The target is the SPOC domain of mouse Msx2-interacting protein.

Target sequence: MVQLLKKYPIVWQGLLALKNDTAAVQLHFVSGNNVLAHRSLPLSEGGPPLRIAQRMRLEASQLEGVARRMTVETDYCLLLALPCGRDQEDVVSQTESLKAAFITYLQAKQAAGIINVPNPGSNQPAYVLQIFPPCEFSESHLSRLAPDLLASISNISPHLMIVIASV

Starting nanobody, numbered sequentially rather than by an antibody scheme: QLQLVESGGGLVQAGGSMRLSCAASGTDNIFSMGWHRQAPGKQRELVARIIQDLAGYDDSVKGRFTISRDNTKNTVYLQMNSLKVEDTAVYYCAALSFPAGSLMIFKKYWGQGTQVTVSS

Co-folded model of the target and the binder:
């Protein structure tokens, strides 16, 4: 476990939000440029959740665009989102929320969630977060890039894949 | 399990500087340490935090405060420069950690707090 955390460090912990639902998650850095996570994710503990406000359909042309971004190490940040909690009972509750309110919803819509993050003091987006449920695209990338992390959790924890890029 | 021991604090004139220290000990794996402050009649708010080597700051202190970490210890520092009267607060060290042998359970730990008073 300690060696996995050294290889895939947790770079953020907080709440995801979709409609009226929330889930507590921890975000593991998998590949790319982790500075993008530092610059795009909220710093305030107890601050606003990461709110999914839009969707992107999981269509070939859209997925090819995401994959092309990921060929340039400085241009993206790939994160694995896991549920987390204050104790084991809370972890179970947050896991159920992530599964029911986020994963099942996005899978039913055949979509990734989208969060646009503006520059401070601007209405113009600076970063986009693309939040993938388990699907052929996300599983293939995670299986290639973090097989040992997935093997550690794959039988017991639902997850999301997050791609962060500059706009 | 984790314990946080703070040092520093006190009275300083506006424009002055002060350095706070916080040492962490215990068996938990620490992934975040930082400083919060609570002014009279206000909610406790995050001032600065550090994860690995990446520091983040509240906008009200950017450019004036610096959080740093001793890589050989679980100790963090808050260097506070160009202090203003509105920086007057009780400052708390905080850590987020995972108990040994656990990945998805996190715990929040707080120090005792130290008073920082900035006089005009």
């Amino acid at each position: 476990m300690v060696q996995l955390l050294k290889k895939y460090p947790i770079v953020w912990q907080g709440l995801l939000a979709l409609k009226n639902d929330t889930a507590a998650v921890q975000l593991h850095f998998v590949s790319g440029n982790n500075v993008l996570a530092h610059r795009s994710l909220p710093l305030s503990e107890g601050g606003p959740p990461l709110r999914i406000a839009q969707r992107m359909r999981l269509e070939a042309s859209q997925l090819e665009g995401v994959a092309r971004r990921m060929t340039v190490e400085t241009d993206y940040c790939l994160l694995l989102a896991l549920p987390c909690g204050r104790d084991q009972e809370d972890v179970v509750s947050q896991t159920e929320s992530l599964k029911a309110a986020f994963i099942t919803y996005l899978q039913a819509k055949q979509a990734a969630g989208i969060i646009n993050v503006p520059n401070p003091g601007s209405n113009q987006p600076a970063y986009v977060l693309q939040i993938f449920p388990p699907c052929e695209f996300s599983e293939s990338h995670l299986s290639r890039l973090a097989p040992d992390l997935l093997a550690s959790i794959s039988n017991i924890s639902p997850h999301l894949m997050i791609v962060i890029a500059s706009v | 399990q984790l314990q946080l021991v703070e040092s520093g604090g006190g009275l300083v004139q506006a424009g002055g500087s002060m350095r706070l220290s916080c040492a962490a000990s215990g068996t938990d794996n620490i992934f975040s340490m930082g400083w919060h402050r609570q002014a009279p009649g206000k909610q406790r708010e995050l001032v600065a935090r550090i994860i690995q080597d990446l520091a983040g700051y509240d906008d009200s202190v950017k450019g004036r405060f610096t959080i740093s970490r001793d890589n050989t210890k679980n100790t963090v520092y808050l260097q506070m420069n160009s202090l203003k009267v509105e920086d007057t607060a009780v400052y708390y060290c905080a850590a987020l950690s995972f108990p040994a042998g656990s990945l998805m359970i996190f715990k929040k730990y707080w120090g005792q707090g130290t008073q920082v008073t900035v006089s005009s």

Every structure and every effect on binding described here is computed, not measured.

Where does a design with p.Ala55Asn in CDR2 and p.Lys108Tyr in CDR3 land relative to the starting nanobody, our first baseline? On par, by prediction. Asn55 keeps the backbone hydrogen bond to target His38, which needs no particular side chain. Tyr108 trades a salt bridge with target Glu45 for packing there and a hydrogen bond to target Gln13. Gains and losses seem to cancel, and neither replacement is kept.

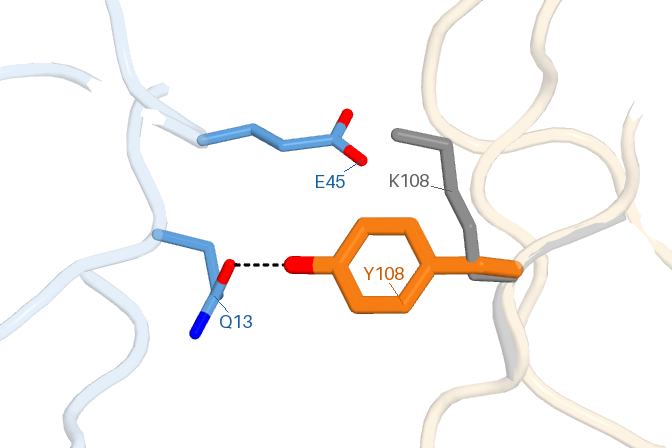
The p.Lys108Tyr replacement, with the old side chain in gray, the new one in orange, and target Gln13 and Glu45 in blue. The close-ups each come from a single predicted structure, whose polar contacts are dashed; the text counts only contacts that most of the models share.

Would you expect p.Arg49Tyr and p.Ala55Gln, both in CDR2, to improve, impair or maintain binding? They are predicted to impair it severely. In the baseline, Arg49 rests against target Leu43 and the Ala55 backbone bonds to target His38. The altered nanobody cannot be placed reliably on the target, so its contacts cannot explain the drop. The baseline stands.

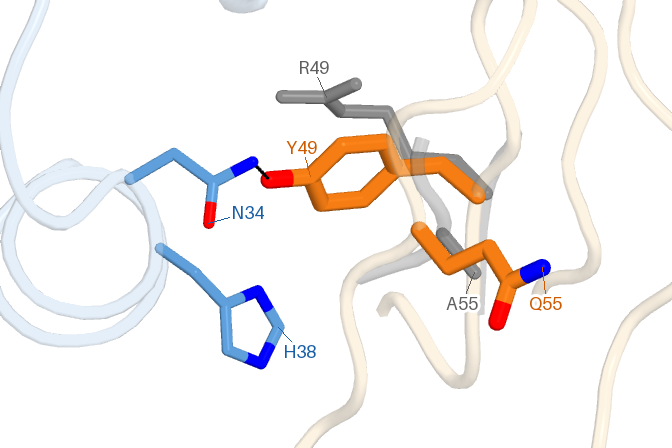
The p.Arg49Tyr and p.Ala55Gln replacements near target Asn34 and His38, with the old binder superimposed on the new pose.

Is p.Ala55Asn together with p.Met104Leu in CDR3 a gain, a loss or neutral for binding? Neutral, as modelled. This time Asn55 makes no lasting contact. Leu104 leaves target Pro83 and Ser157 for Leu82, but keeps both the packing on target Val91 and the main-chain hydrogen bond with target Gly85. A hydrophobic residue of similar size appears to serve here, though the pair is not carried forward.

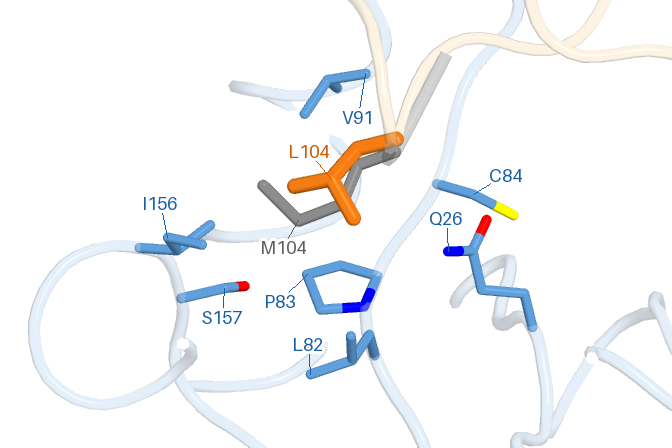
The p.Met104Leu replacement among target Gln26, Leu82, Pro83, Val91 and Ser157.

Would p.Ile51Arg and p.Leu54Phe in CDR2 tighten or loosen the grip on the target? Tighten it, the prediction says. Where Ile51 only leaned on target Val11, Arg51 hydrogen-bonds to that residue's backbone. Phe54 lies against target His38, as leucine did, but offers a flat aromatic face. Either the polar bond or the broader packing could be responsible, and both replacements enter the baseline.

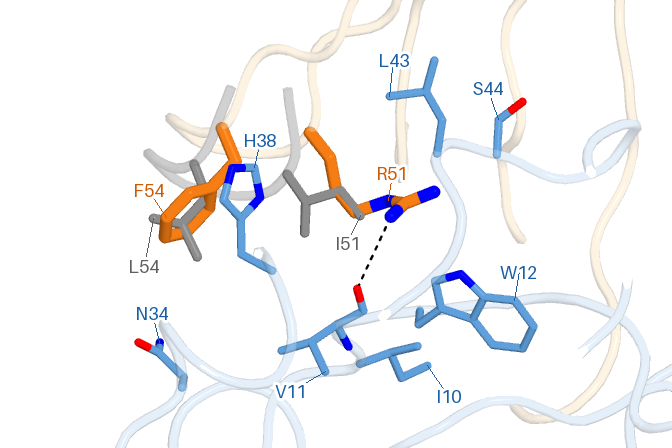
The p.Ile51Arg and p.Leu54Phe replacements beside target Val11, Asn34, His38 and Leu43.

Is binding worse or better with p.Gly56Tyr in CDR2? Probably worse, as computed. Gly56 only grazes target Leu43, whereas Tyr56 packs against it and hydrogen-bonds to the backbone of target His38. These added contacts do not explain a decline. Glycine may permit a loop shape that tyrosine strains, and it stays in the baseline.

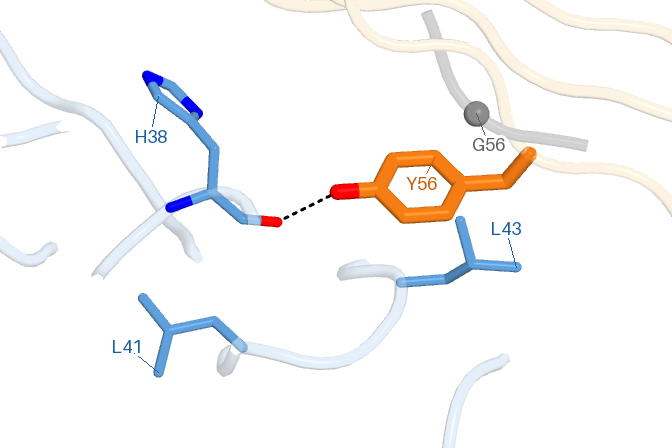
The p.Gly56Tyr replacement with target His38, Leu41 and Leu43.

Where does a design with p.Asn29Tyr in CDR1 and p.Asp53Glu in CDR2 land against the baseline? Probably below it in predicted binding. Unlike asparagine, Tyr29 reaches target Leu5, packing on it and bonding to its backbone, while neither acidic residue at binder position 53 holds a contact. Nearby, binder Phe31 loses target Val11 and Trp12, which may offset the gain. The effect cannot be assigned to either replacement, and the design is set aside.

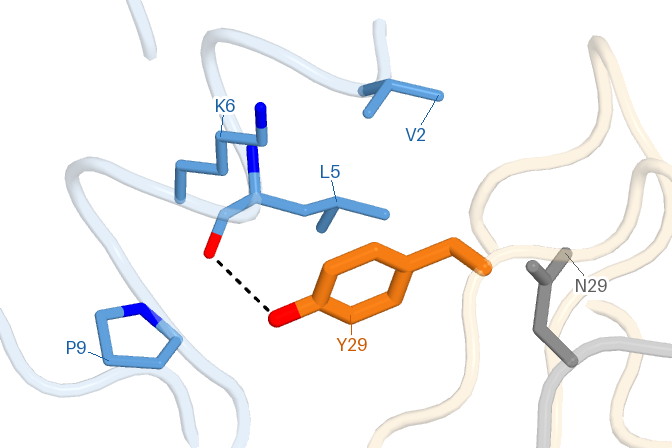
The p.Asn29Tyr replacement near target Val2, Leu5, Lys6 and Pro9.

Do p.Gln52Met and p.Phe54Val in CDR2, with p.Ile105Leu in CDR3, improve, impair or maintain binding? They are expected to impair it greatly. In the baseline, Gln52 brushes target Pro9, Phe54 meets target His38, and Ile105 lies on target Asp87. Valine may be too short to cover that histidine, but no dependable bound structure emerges to support the idea. None of these replacements is kept.

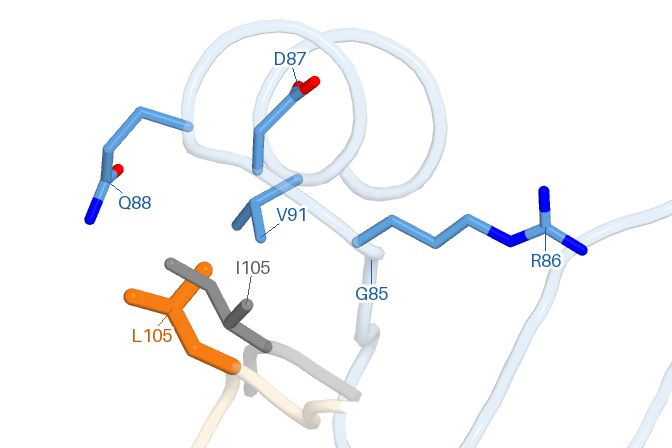
The p.Ile105Leu replacement beside target Gly85, Arg86, Asp87, Gln88 and Val91.

Would you call p.Asn29Tyr, now joined by p.Pro99Ile and p.Lys107Arg in CDR3, a gain, a loss or neutral? A predicted gain. Tyr29 covers the hydrophobic target residues Val2 and Leu5, where asparagine had no stable contact. Arg107 retains lysine's hydrogen bond to the backbone of target Arg86. Ile99, like proline, has no settled partner, but removing the rigid ring may let CDR3 adjust: binder Phe98 takes over target Ile10 and Gln26 from binder Phe106. The credit belongs to the set, and all three join the baseline.

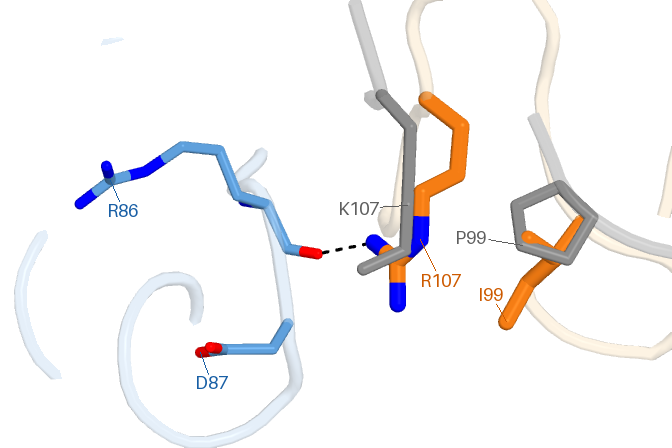
The p.Lys107Arg and p.Pro99Ile replacements with target Arg86 and Asp87.

Would p.Tyr29Val in CDR1 and p.Ile105His in CDR3 tighten or loosen the grip? Loosen it sharply, according to the model. The small Val29 scarcely reaches target Val2 and Leu5. His105 keeps isoleucine's contacts with target Asp87 and Gln88 and adds Val91, but binder Arg107 loses its bond to target Arg86. Thinner packing in CDR1 and a disturbed CDR3 could both contribute, and the baseline is unchanged.

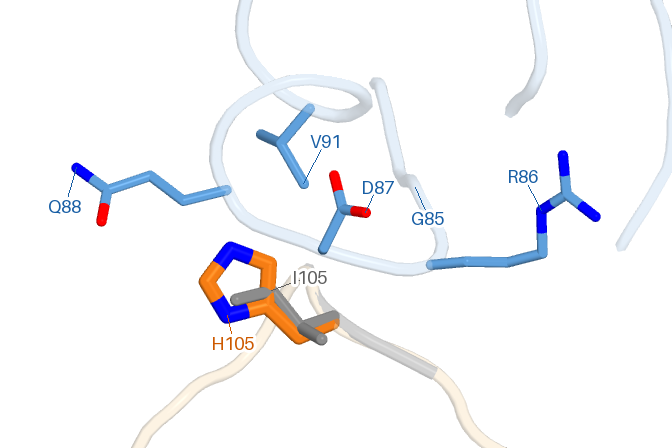
The p.Ile105His replacement beside target Gly85, Arg86, Asp87, Gln88 and Val91.

Is binding worse or better with p.Gln52Tyr in CDR2 plus p.Leu96Gly and p.Lys108Arg in CDR3? Neither; the prediction is about the same. Tyr52 extends from target Pro9 to Ile10, bonding to the latter's backbone. Gly96 gives up leucine's packing on target Glu45, and Arg108 exchanges the salt bridge there for hydrogen bonds to the Glu45 backbone and target Gln13. The trade looks even, and the baseline holds.

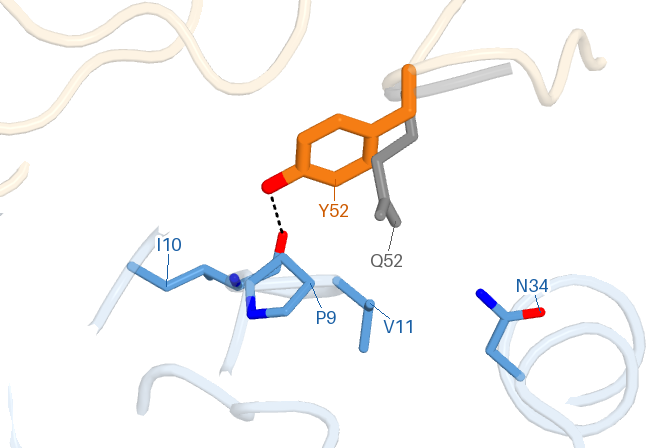
The p.Gln52Tyr replacement with target Pro9, Ile10, Val11 and Asn34.

Where do p.Tyr57Met in CDR2 and p.Leu103Ile and p.Arg107Asp in CDR3 put the design relative to the baseline? Far below it in computed binding. Met57 skims target Leu43 just as tyrosine did. Ile103 keeps target Met1, Leu5 and Gln26 but loses His28, and Asp107 forms a salt bridge with target Arg86 in place of a bond to its backbone. Binder Phe106 also stops packing on target Gly85, so isoleucine's branching or the reversed charge may unsettle the loop despite the new charge pair. All three are dropped.

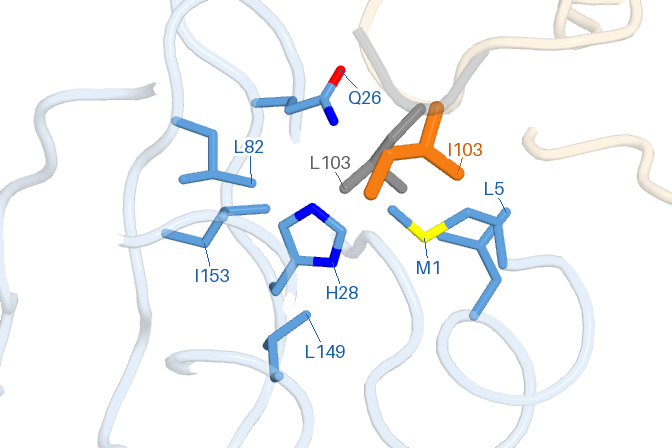
The p.Leu103Ile replacement among target Met1, Leu5, Gln26, His28 and Leu82.

Does p.Phe98Leu in CDR3 improve, impair or maintain binding? It is predicted to improve it. Phenylalanine lay against target Ile10 and Gln26, while leucine sits against target Leu5 and Ile10. Binder Tyr29 gains a bond to the target Leu5 backbone and binder Leu103 reaches target Leu82, although binder Lys108 loses its salt bridge. The smaller side chain plausibly fits this hydrophobic patch better and lets its neighbours settle. Made alone, this replacement earns the credit and enters the baseline.

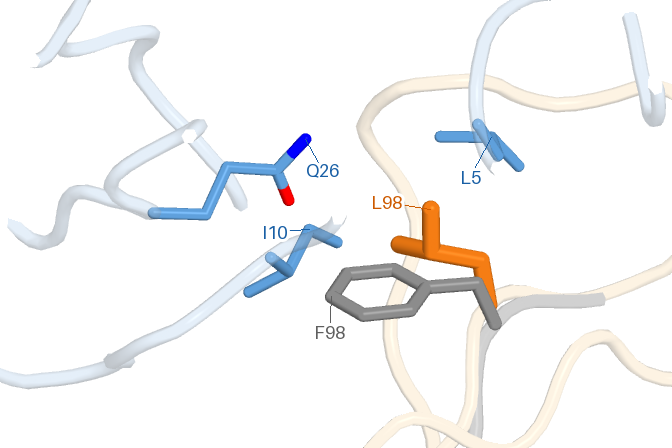
The p.Phe98Leu replacement with target Leu5, Ile10 and Gln26.

Are p.Tyr29Leu, p.Arg51Phe and p.Phe106Asn, one in each CDR, a gain, a loss or neutral? Neutral, by prediction. Leu29 still touches target Leu5, without the hydrogen bond. Phe51 swaps bonds to the backbones of target Val11 and Leu43 for packing along the target strand from Ile10 to Gln13. Asn106 sheds much of the ring's packing, but bonds to target Gln26 and preserves the main-chain link to target Gly85. Polar and nonpolar contacts seem to compensate for one another, and the baseline stays.

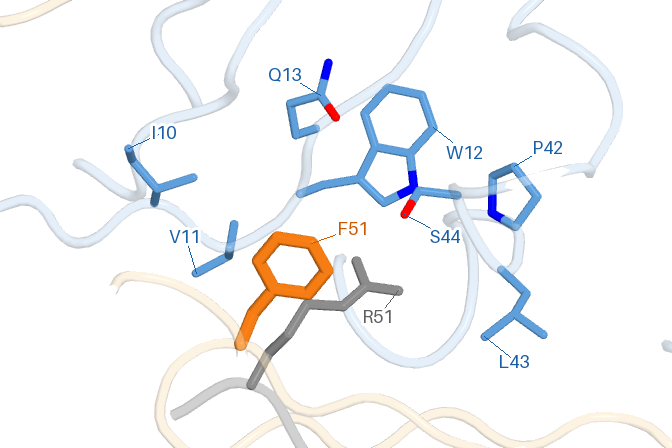
The p.Arg51Phe replacement beside target Ile10, Val11, Trp12, Gln13 and Leu43.

Would p.Ala55Thr in CDR2 and p.Met104Phe in CDR3 tighten or loosen the grip? Loosen it, as modelled. Thr55 loses the backbone bond to target His38, and Phe104 shifts from target Pro83 and Ser157 to Gln26 and Leu82. The design with Asn55 and Leu104 tolerated similar losses, so the cause may instead be the ring's bulk or threonine's branching. Binder Tyr29 and Arg51 also lose bonds to target Leu5 and Leu43, respectively. Neither replacement is kept.

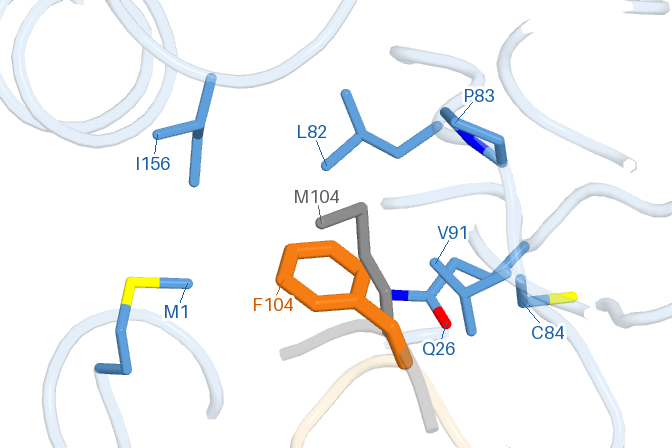
The p.Met104Phe replacement among target Gln26, Leu82, Pro83 and Val91.

The best design overall carries p.Asn29Tyr, p.Ile51Arg, p.Leu54Phe, p.Phe98Leu, p.Pro99Ile and p.Lys107Arg. Its predicted binding is far better than that of the start, and its interface is modelled with confidence.

Final sequence: QLQLVESGGGLVQAGGSMRLSCAASGTDYIFSMGWHRQAPGKQRELVARIRQDFAGYDDSVKGRFTISRDNTKNTVYLQMNSLKVEDTAVYYCAALSLIAGSLMIFRKYWGQGTQVTVSS

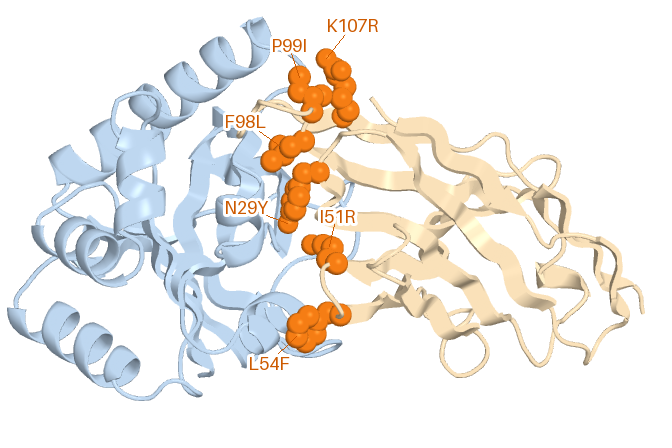
The whole final complex, with the target in pale blue, the binder in pale orange, and side chains that differ from the start as orange spheres.

Against this target, the predictions favor a hydrophobic CDR3 anchored through its main chain: binder positions 104 and 106 bond to target Gly85, and position 103 to target Gln26. Leucine is preferred to phenylalanine at binder position 98, facing target Leu5 and Ile10. Binder Leu103 covers target Met1, Leu5 and Leu82, methionine or leucine at 104 meets target Val91, and Ile105 and Phe106 line the target loop from Cys84 to Gln88. Binder Ile99 and Arg107 have support only as part of a group.

Outside CDR3, they favor a side chain at binder position 29 long enough to reach target Leu5, such as tyrosine or leucine. Position 51 suits a large residue that engages the target strand at Val11, through arginine's hydrogen bonding or perhaps phenylalanine's packing. Binder Phe54 and Ala55 hold target His38, Phe31 covers target Ile10 and Gln13, and Leu46 and Arg49 rest on target Leu43.

The predictions argue against tyrosine at binder position 56, with some doubt. They also disfavor combinations that put valine at 29 or 54, tyrosine at 49, isoleucine at 103, leucine or histidine at 105, phenylalanine at 104 or aspartate at 107, though none of these is tested alone. Throughout, they appear to favor keeping the loops well seated over simply adding contacts.